The binder, a nanobody, covered a largely helical face of an acyl carrier protein from Acidobacteriota, where exposed hydrophobic side chains lay between polar and charged ones. Structures and outcomes alike were computed, so every change in binding described here is a prediction rather than a measurement.

Target sequence: MTPTQETIRQTLAPMALAPLPDDEEVSLFEAGVLDSFGLLEAIARLETAFGVKVPDADLVPRRFETLGKIERYFESRRSVAAG

Starting nanobody sequence: QVQLQESGGGLVAAGGSLRLSCAASGNIYKVLAMGWYRQAPGKERELVASILNEELINYADSVKGRFTISRDNAKNTVYLAMASLKPEDTAVYYCAAVVILNGIIDYEPSDSKKYWGQGTQVTVSS

In silico complex, binder last:
């Protein structure tokens, strides 16, 4: 498990509506982990945890549907902020 | 600076239908998500249905197949069509919305605020 994925899981676990899946490619929405309000809360918490901002243009639910997609998104945002 | 106004509640016989509406008004740049919660006497408020960008729709297991959430973004209004109502659906139904207020440029999710309506009573008689 990468440090990024560990941070994501630690950030989301307290607010998750169901157990976080071990498989990073399982839909968090279909698994009942996050709903529409939960997704917005999750992104806000992740912004704080990673110190990056998620612009409105990126607020597409499919972009954040799985733990793997979330990891790839925030890794890409950190690379841009660092560069 | 944002008000949510529910309507459409009332008394209905078991098996009946109701349609709830909730309009958001005020100092709104964008409504990100809207949804419905309910609270029965002696119980905690629970999510009934929610909708984000018309793409992510969630329902409580107890209402799946009977309730339908929809949204009119031009009017900042959310609807809950309730069919096959049961006495267990009796509760105060609250509208909720996550909103970006006017004056925020280059907004992000952490700039949003959640607002609640005053609630509308739904009573389903057996």
């Amino acid at each position: 498990m990468t440090p990024t994925q560990e941070t994501i899981r630690q950030t989301l676990a307290p607010m998750a509506l169901a157990p976080l899946p071990d498989d990073e490619e399982v839909s968090l929405f279909e698994a009942g982990v996050l709903d529409s309000f939960g997704l917005l809360e999750a992104i806000a918490r992740l912004e704080t945890a990673f110190g990056v901002k998620v612009p409105d243009a990126d607020l597409v639910p499919r972009r954040f549907e799985t733990l793997g997609k979330i990891e790839r998104y925030f890794e890409s945002r950190r690379s841009v902020a660092a560069g | 600076q944002v008000q949510l106004q529910e309507s459409g509640g009332g008394l209905v016989a078991a098996g009946g239908s109701l349609r709830l509406s909730c309009a958001a008004s005020g100092n709104i740049y964008k409504v990100l998500a809207m949804g419905w919660y309910r609270q029965a006497p002696g119980k905690e408020r629970e999510l009934v249905a929610s909708i984000l960008n018309e793409e992510l729709i969630n329902y409580a297991d107890s209402v799946k197949g009977r309730f339908t959430i929809s949204r009119d973004n031009a009017k900042n209004t959310v609807y809950l069509a309730m069919a096959s109502l049961k006495p267990e659906d009796t509760a105060v139904y609250y509208c909720a919305a996550v909103v970006i207020l006017n004056g925020i440029i280059d907004y992000e999710p952490s700039d949003s605020k959640k607002y609640w309506g005053q609630g509308t009573q739904v009573t389903v008689s057996s």

Residues were numbered sequentially along each chain, not by an antibody convention. Each variant was made from the parent sequence, the best design at that point, and compared with it.

The first replacement, L52→F, lay in CDR2, where the leucine touched the target's S36, L40 and P61. Put simply, it made the binder stick more tightly in the prediction. The ring also reached target L39 and L59, probably filling this hydrophobic hollow more completely, although binder N53 lost a hydrogen bond to the L59 backbone. This variant became the parent sequence.

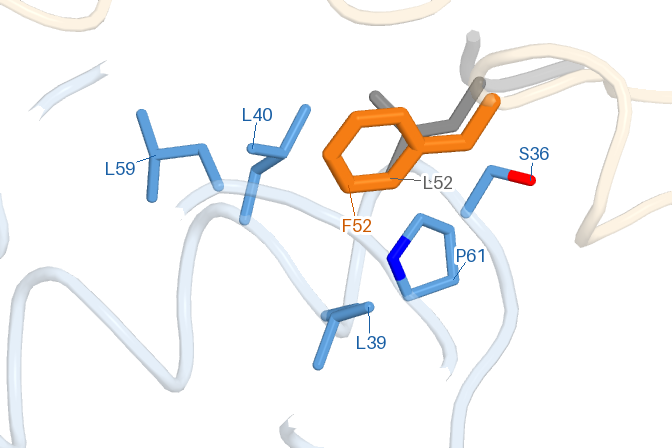
L52→F is shown with the old side chain in gray, the new one in orange, and target S36, L39, L40, L59 and P61 in blue. The close-ups each come from a single predicted structure, whose polar contacts are dashed; the text follows the consensus of the predictions, so the two can differ.

F52→I then exchanged the ring in that hollow for a branched aliphatic group. Its predicted effect was to weaken binding greatly, and the complex could not be modelled reliably. Since leucine had been accommodated, isoleucine's branching near the backbone may have been at fault.

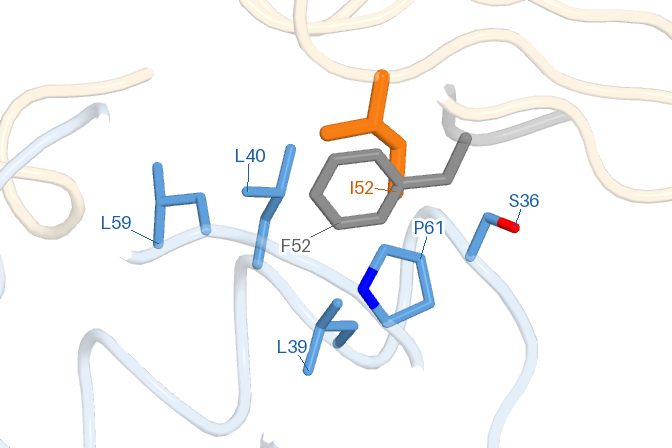
F52→I is shown with target S36, L39, L40, L59 and P61.

G35→R altered a CDR1 glycine that only grazed the target's F37. The modelled interface was plausibly far less stable, and no dependable binding arrangement emerged. A long, charged side chain may have found no room beside the target's ring.

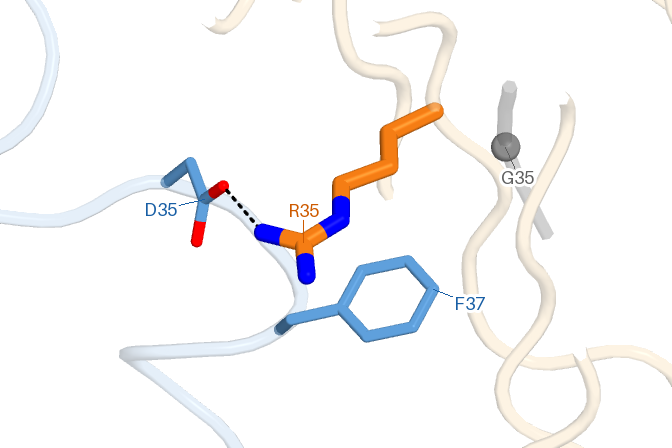
G35→R is shown with target D35 and F37.

S50→G removed a CDR2 side chain that hydrogen-bonded to target S36 and lay against F37. It seemed to diminish predicted affinity. Glycine made a backbone hydrogen bond to S36 but lost the F37 contact, and several nearby contacts lapsed, suggesting that the serine helped seat the loop.

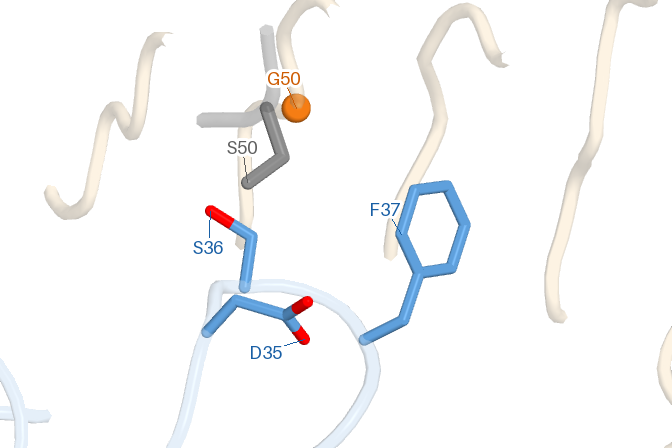
S50→G is shown with target D35, S36 and F37.

L56→R changed a CDR2 leucine nestled among the target's F29, S36, L39 and P61. Predicted binding worsened sharply. Arginine still reached F29 and P61 and formed a salt bridge with target E65, but no longer packed against S36 or L39. The ion pair apparently could not repay the lost hydrophobic fit.

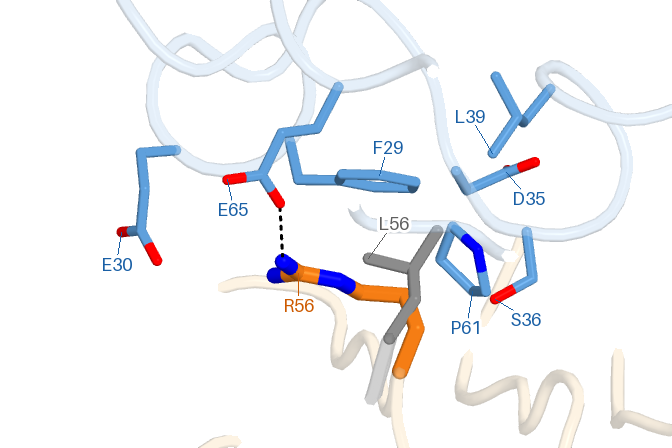
L56→R is shown with target F29, E30, D35, S36, L39, P61 and E65.

G35→Q returned to the binder glycine at the edge of target F37. In short, the binder was predicted to stick far less tightly, and again no trustworthy complex was obtained. With neutral glutamine faring like arginine, bulk was a likelier cause than charge.

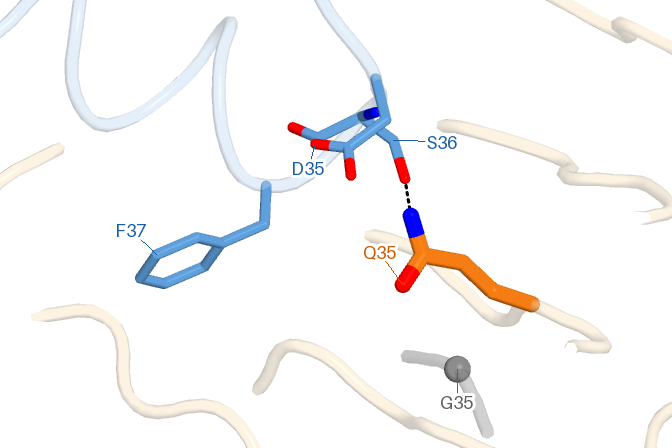
G35→Q is shown with target D35, S36 and F37.

E55→D shortened a CDR2 glutamate that rested against target P61 and formed a salt bridge with R62. The computed effect was to weaken binding. Aspartate kept the charge but made no lasting contact with the target, presumably because it could not reach far enough.

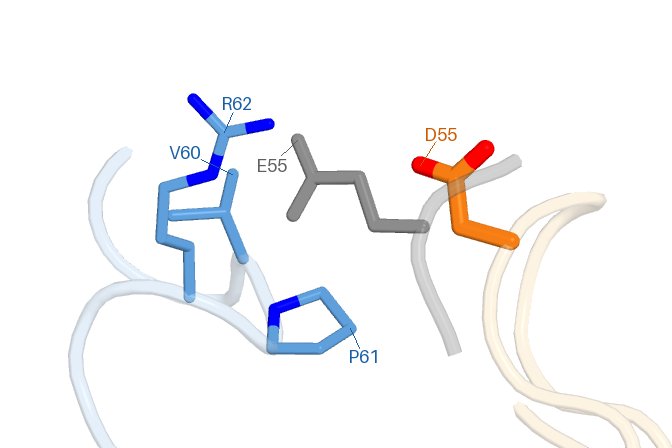
E55→D is shown with target V60, P61 and R62.

A33→I enlarged a CDR1 alanine that touched target F37. The predicted interface was plausibly less stable. Isoleucine added contacts with target S36 and L40, but binder F52 lost its contact with L40 and binder L32 its contact with L59. The added bulk probably displaced well-seated neighbors.

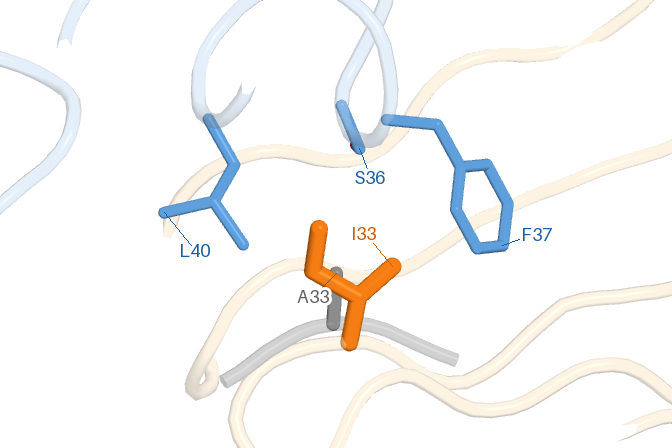
A33→I is shown with target S36, F37 and L40.

E108→S altered a CDR3 glutamate that, in the parent sequence, only brushed the target's E47 and K53. It seemed to enhance predicted affinity. Serine hydrogen-bonded to E47 and lay against K53, while binder S110 gained hydrogen bonds to E47 and the backbone of target A44. Removing a negative charge beside E47 probably let the loop settle closer. This variant, carrying F52 and S108, became the parent sequence.

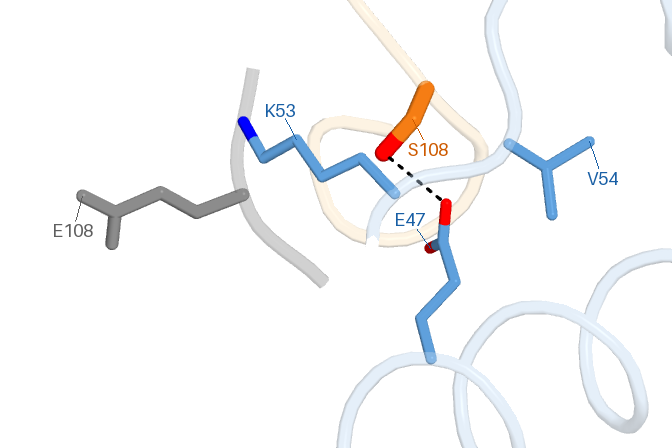
E108→S is shown with target E47, K53 and V54, the old binder being superimposed on the new pose.

F52→R put a charged side chain in place of the ring that touched target S36, L39, L40, L59 and P61. Modelled binding worsened. Arginine kept a backbone hydrogen bond to S36 and made a hydrogen bond to the L59 backbone, but gave up the ring's packing, which this hydrophobic hollow appeared to reward more.

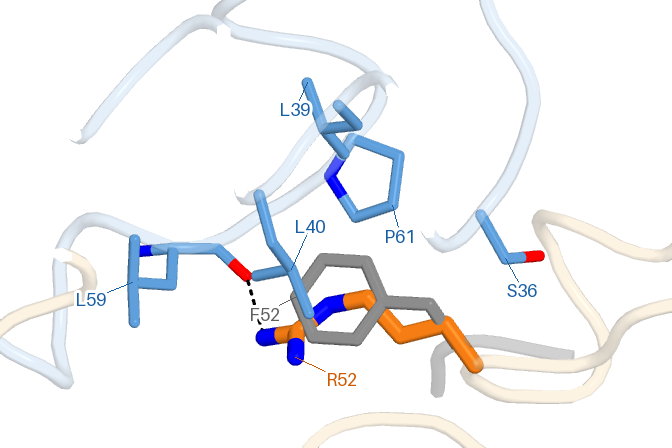
F52→R is shown with target S36, L39, L40, L59 and P61.

Y107→F removed the hydroxyl from a CDR3 tyrosine that both leaned against target D56 and hydrogen-bonded to it. Put plainly, the binder was expected to stick about as before. The ring stayed against D56, so the hydrogen bond probably contributed little, as is common where water competes. The parent sequence kept its tyrosine.

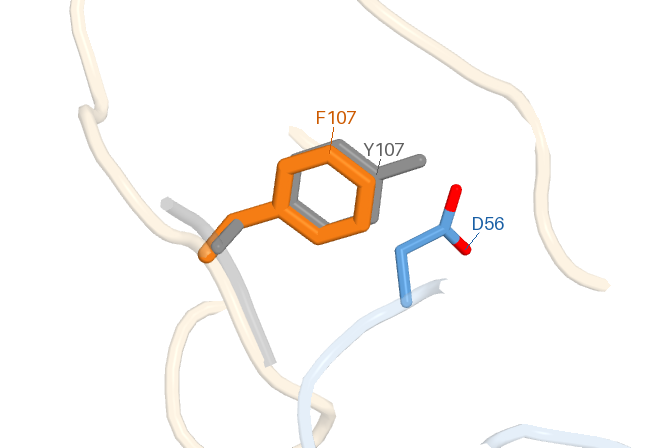
Y107→F is shown with target D56.

S108→I replaced the serine that hydrogen-bonded to target E47 and touched K53. It left predicted binding essentially as it was, and was not carried forward. Isoleucine lay against both residues without the hydrogen bond, and binder D106 took over a salt bridge to K53 from binder D111. The earlier gain at this position therefore probably owed more to losing glutamate than to serine's hydroxyl.

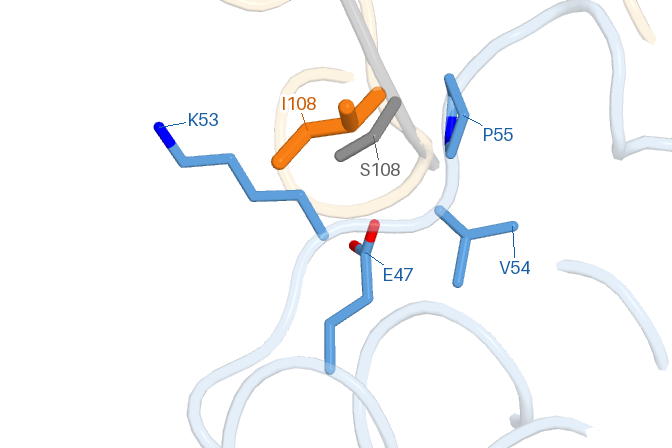
S108→I is shown with target E47, K53, V54 and P55.

V98→L lengthened a CDR3 valine that touched the target's F37 and L40. The computed interface was plausibly less stable. Leucine had the same partners, and only the contact between binder L32 and target L59 disappeared, so the contacts offered little explanation.

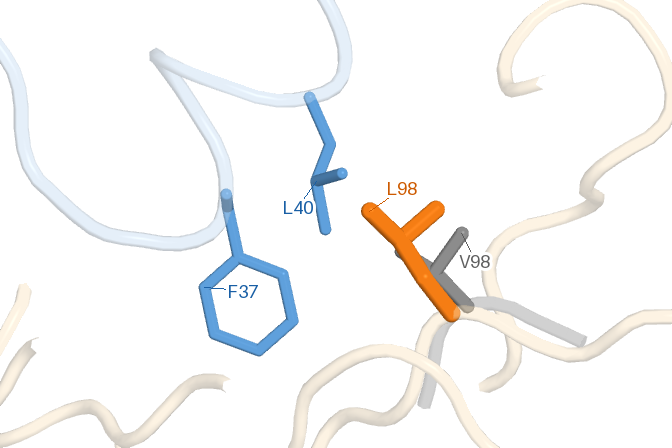
V98→L is shown with target F37 and L40.

N53→V changed a CDR2 asparagine that rested against target P61. It seemed to diminish predicted affinity severely. Valine made no persistent target contact, binder F52 lost its backbone hydrogen bond to target S36, and binder L56 drew away from S36 and L39. Asparagine may have supported a loop conformation that valine, branched near the backbone, could not readily adopt.

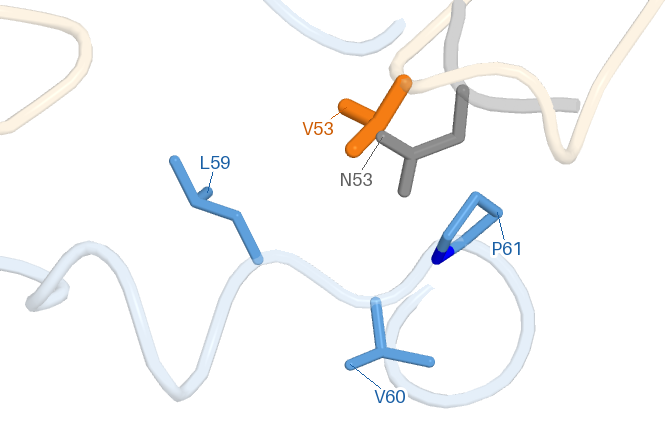
N53→V is shown with target L59, V60 and P61.

A33→M placed a long, flexible side chain at the binder alanine adjoining target F37. Predicted binding worsened. Like isoleucine, methionine reached target S36 and L40, but here binder F52 lost its hold on S36, and binder L32 again left target L59. Both results pointed to crowding at this position.

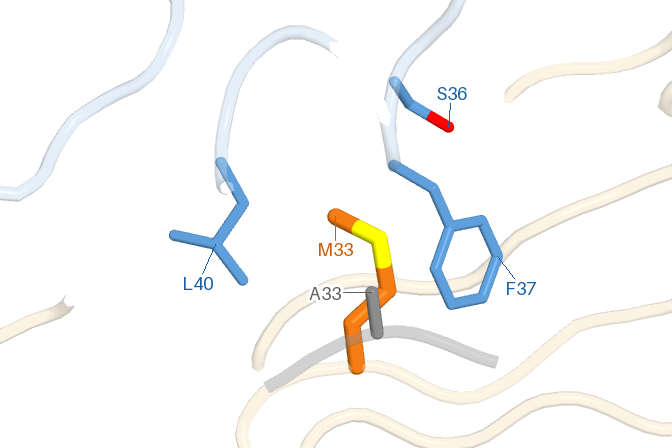
A33→M is shown with target S36, F37 and L40.

P109→A replaced a CDR3 proline lying against the target's I43, A44 and L59. Simply put, the binder was predicted to stick about as tightly as before. Alanine kept I43 and L59, and its freed backbone hydrogen-bonded to target E47 and V54. Binder S110, however, lost its bond to A44, and binder D111 its salt bridge to target K53. Gains and losses apparently balanced, and proline was retained.

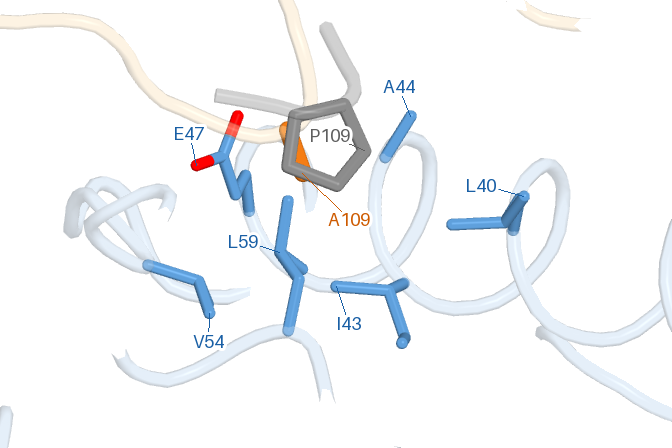
P109→A is shown with target L40, I43, A44, E47, V54 and L59.

The best design overall thus carried L52→F and E108→S. It was predicted to bind far better than the starting nanobody, although its modelled interface was only moderately certain.

Final nanobody sequence: QVQLQESGGGLVAAGGSLRLSCAASGNIYKVLAMGWYRQAPGKERELVASIFNEELINYADSVKGRFTISRDNAKNTVYLAMASLKPEDTAVYYCAAVVILNGIIDYSPSDSKKYWGQGTQVTVSS

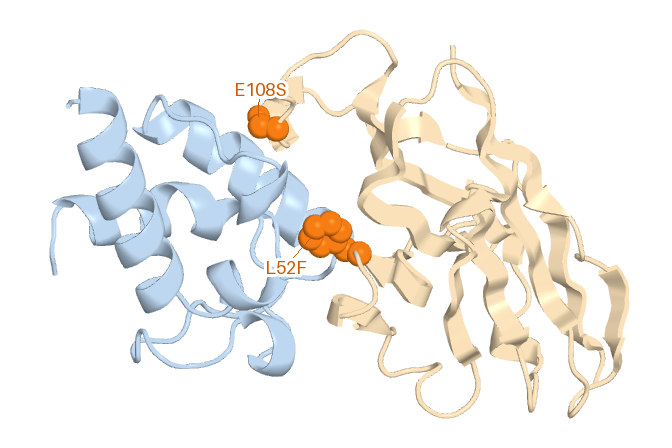
The final complex is shown with the target in pale blue, the binder in pale orange, and the side chains that differ from the start as orange spheres.

Taken together, the predictions favored close hydrophobic packing around the target's S36, L39, L40, L59 and P61, supplied by phenylalanine at binder position 52 and leucine at 56. Asparagine at 53 and a glutamate at 55, long enough to reach target R62, completed this part of the interface. Around target S36 and F37, they favored small binder side chains: glycine at 35, alanine at 33, valine at 98 and a hydrogen-bonding serine at 50. Beside target E47, an uncharged residue at binder position 108 was preferred, whereas the hydroxyl at 107 and the proline at 109 each appeared dispensable. The predictions argued against added bulk near target F37, arginine in the hydrophobic patch, branching near the backbone at binder positions 52 and 53, and a negative charge facing target E47.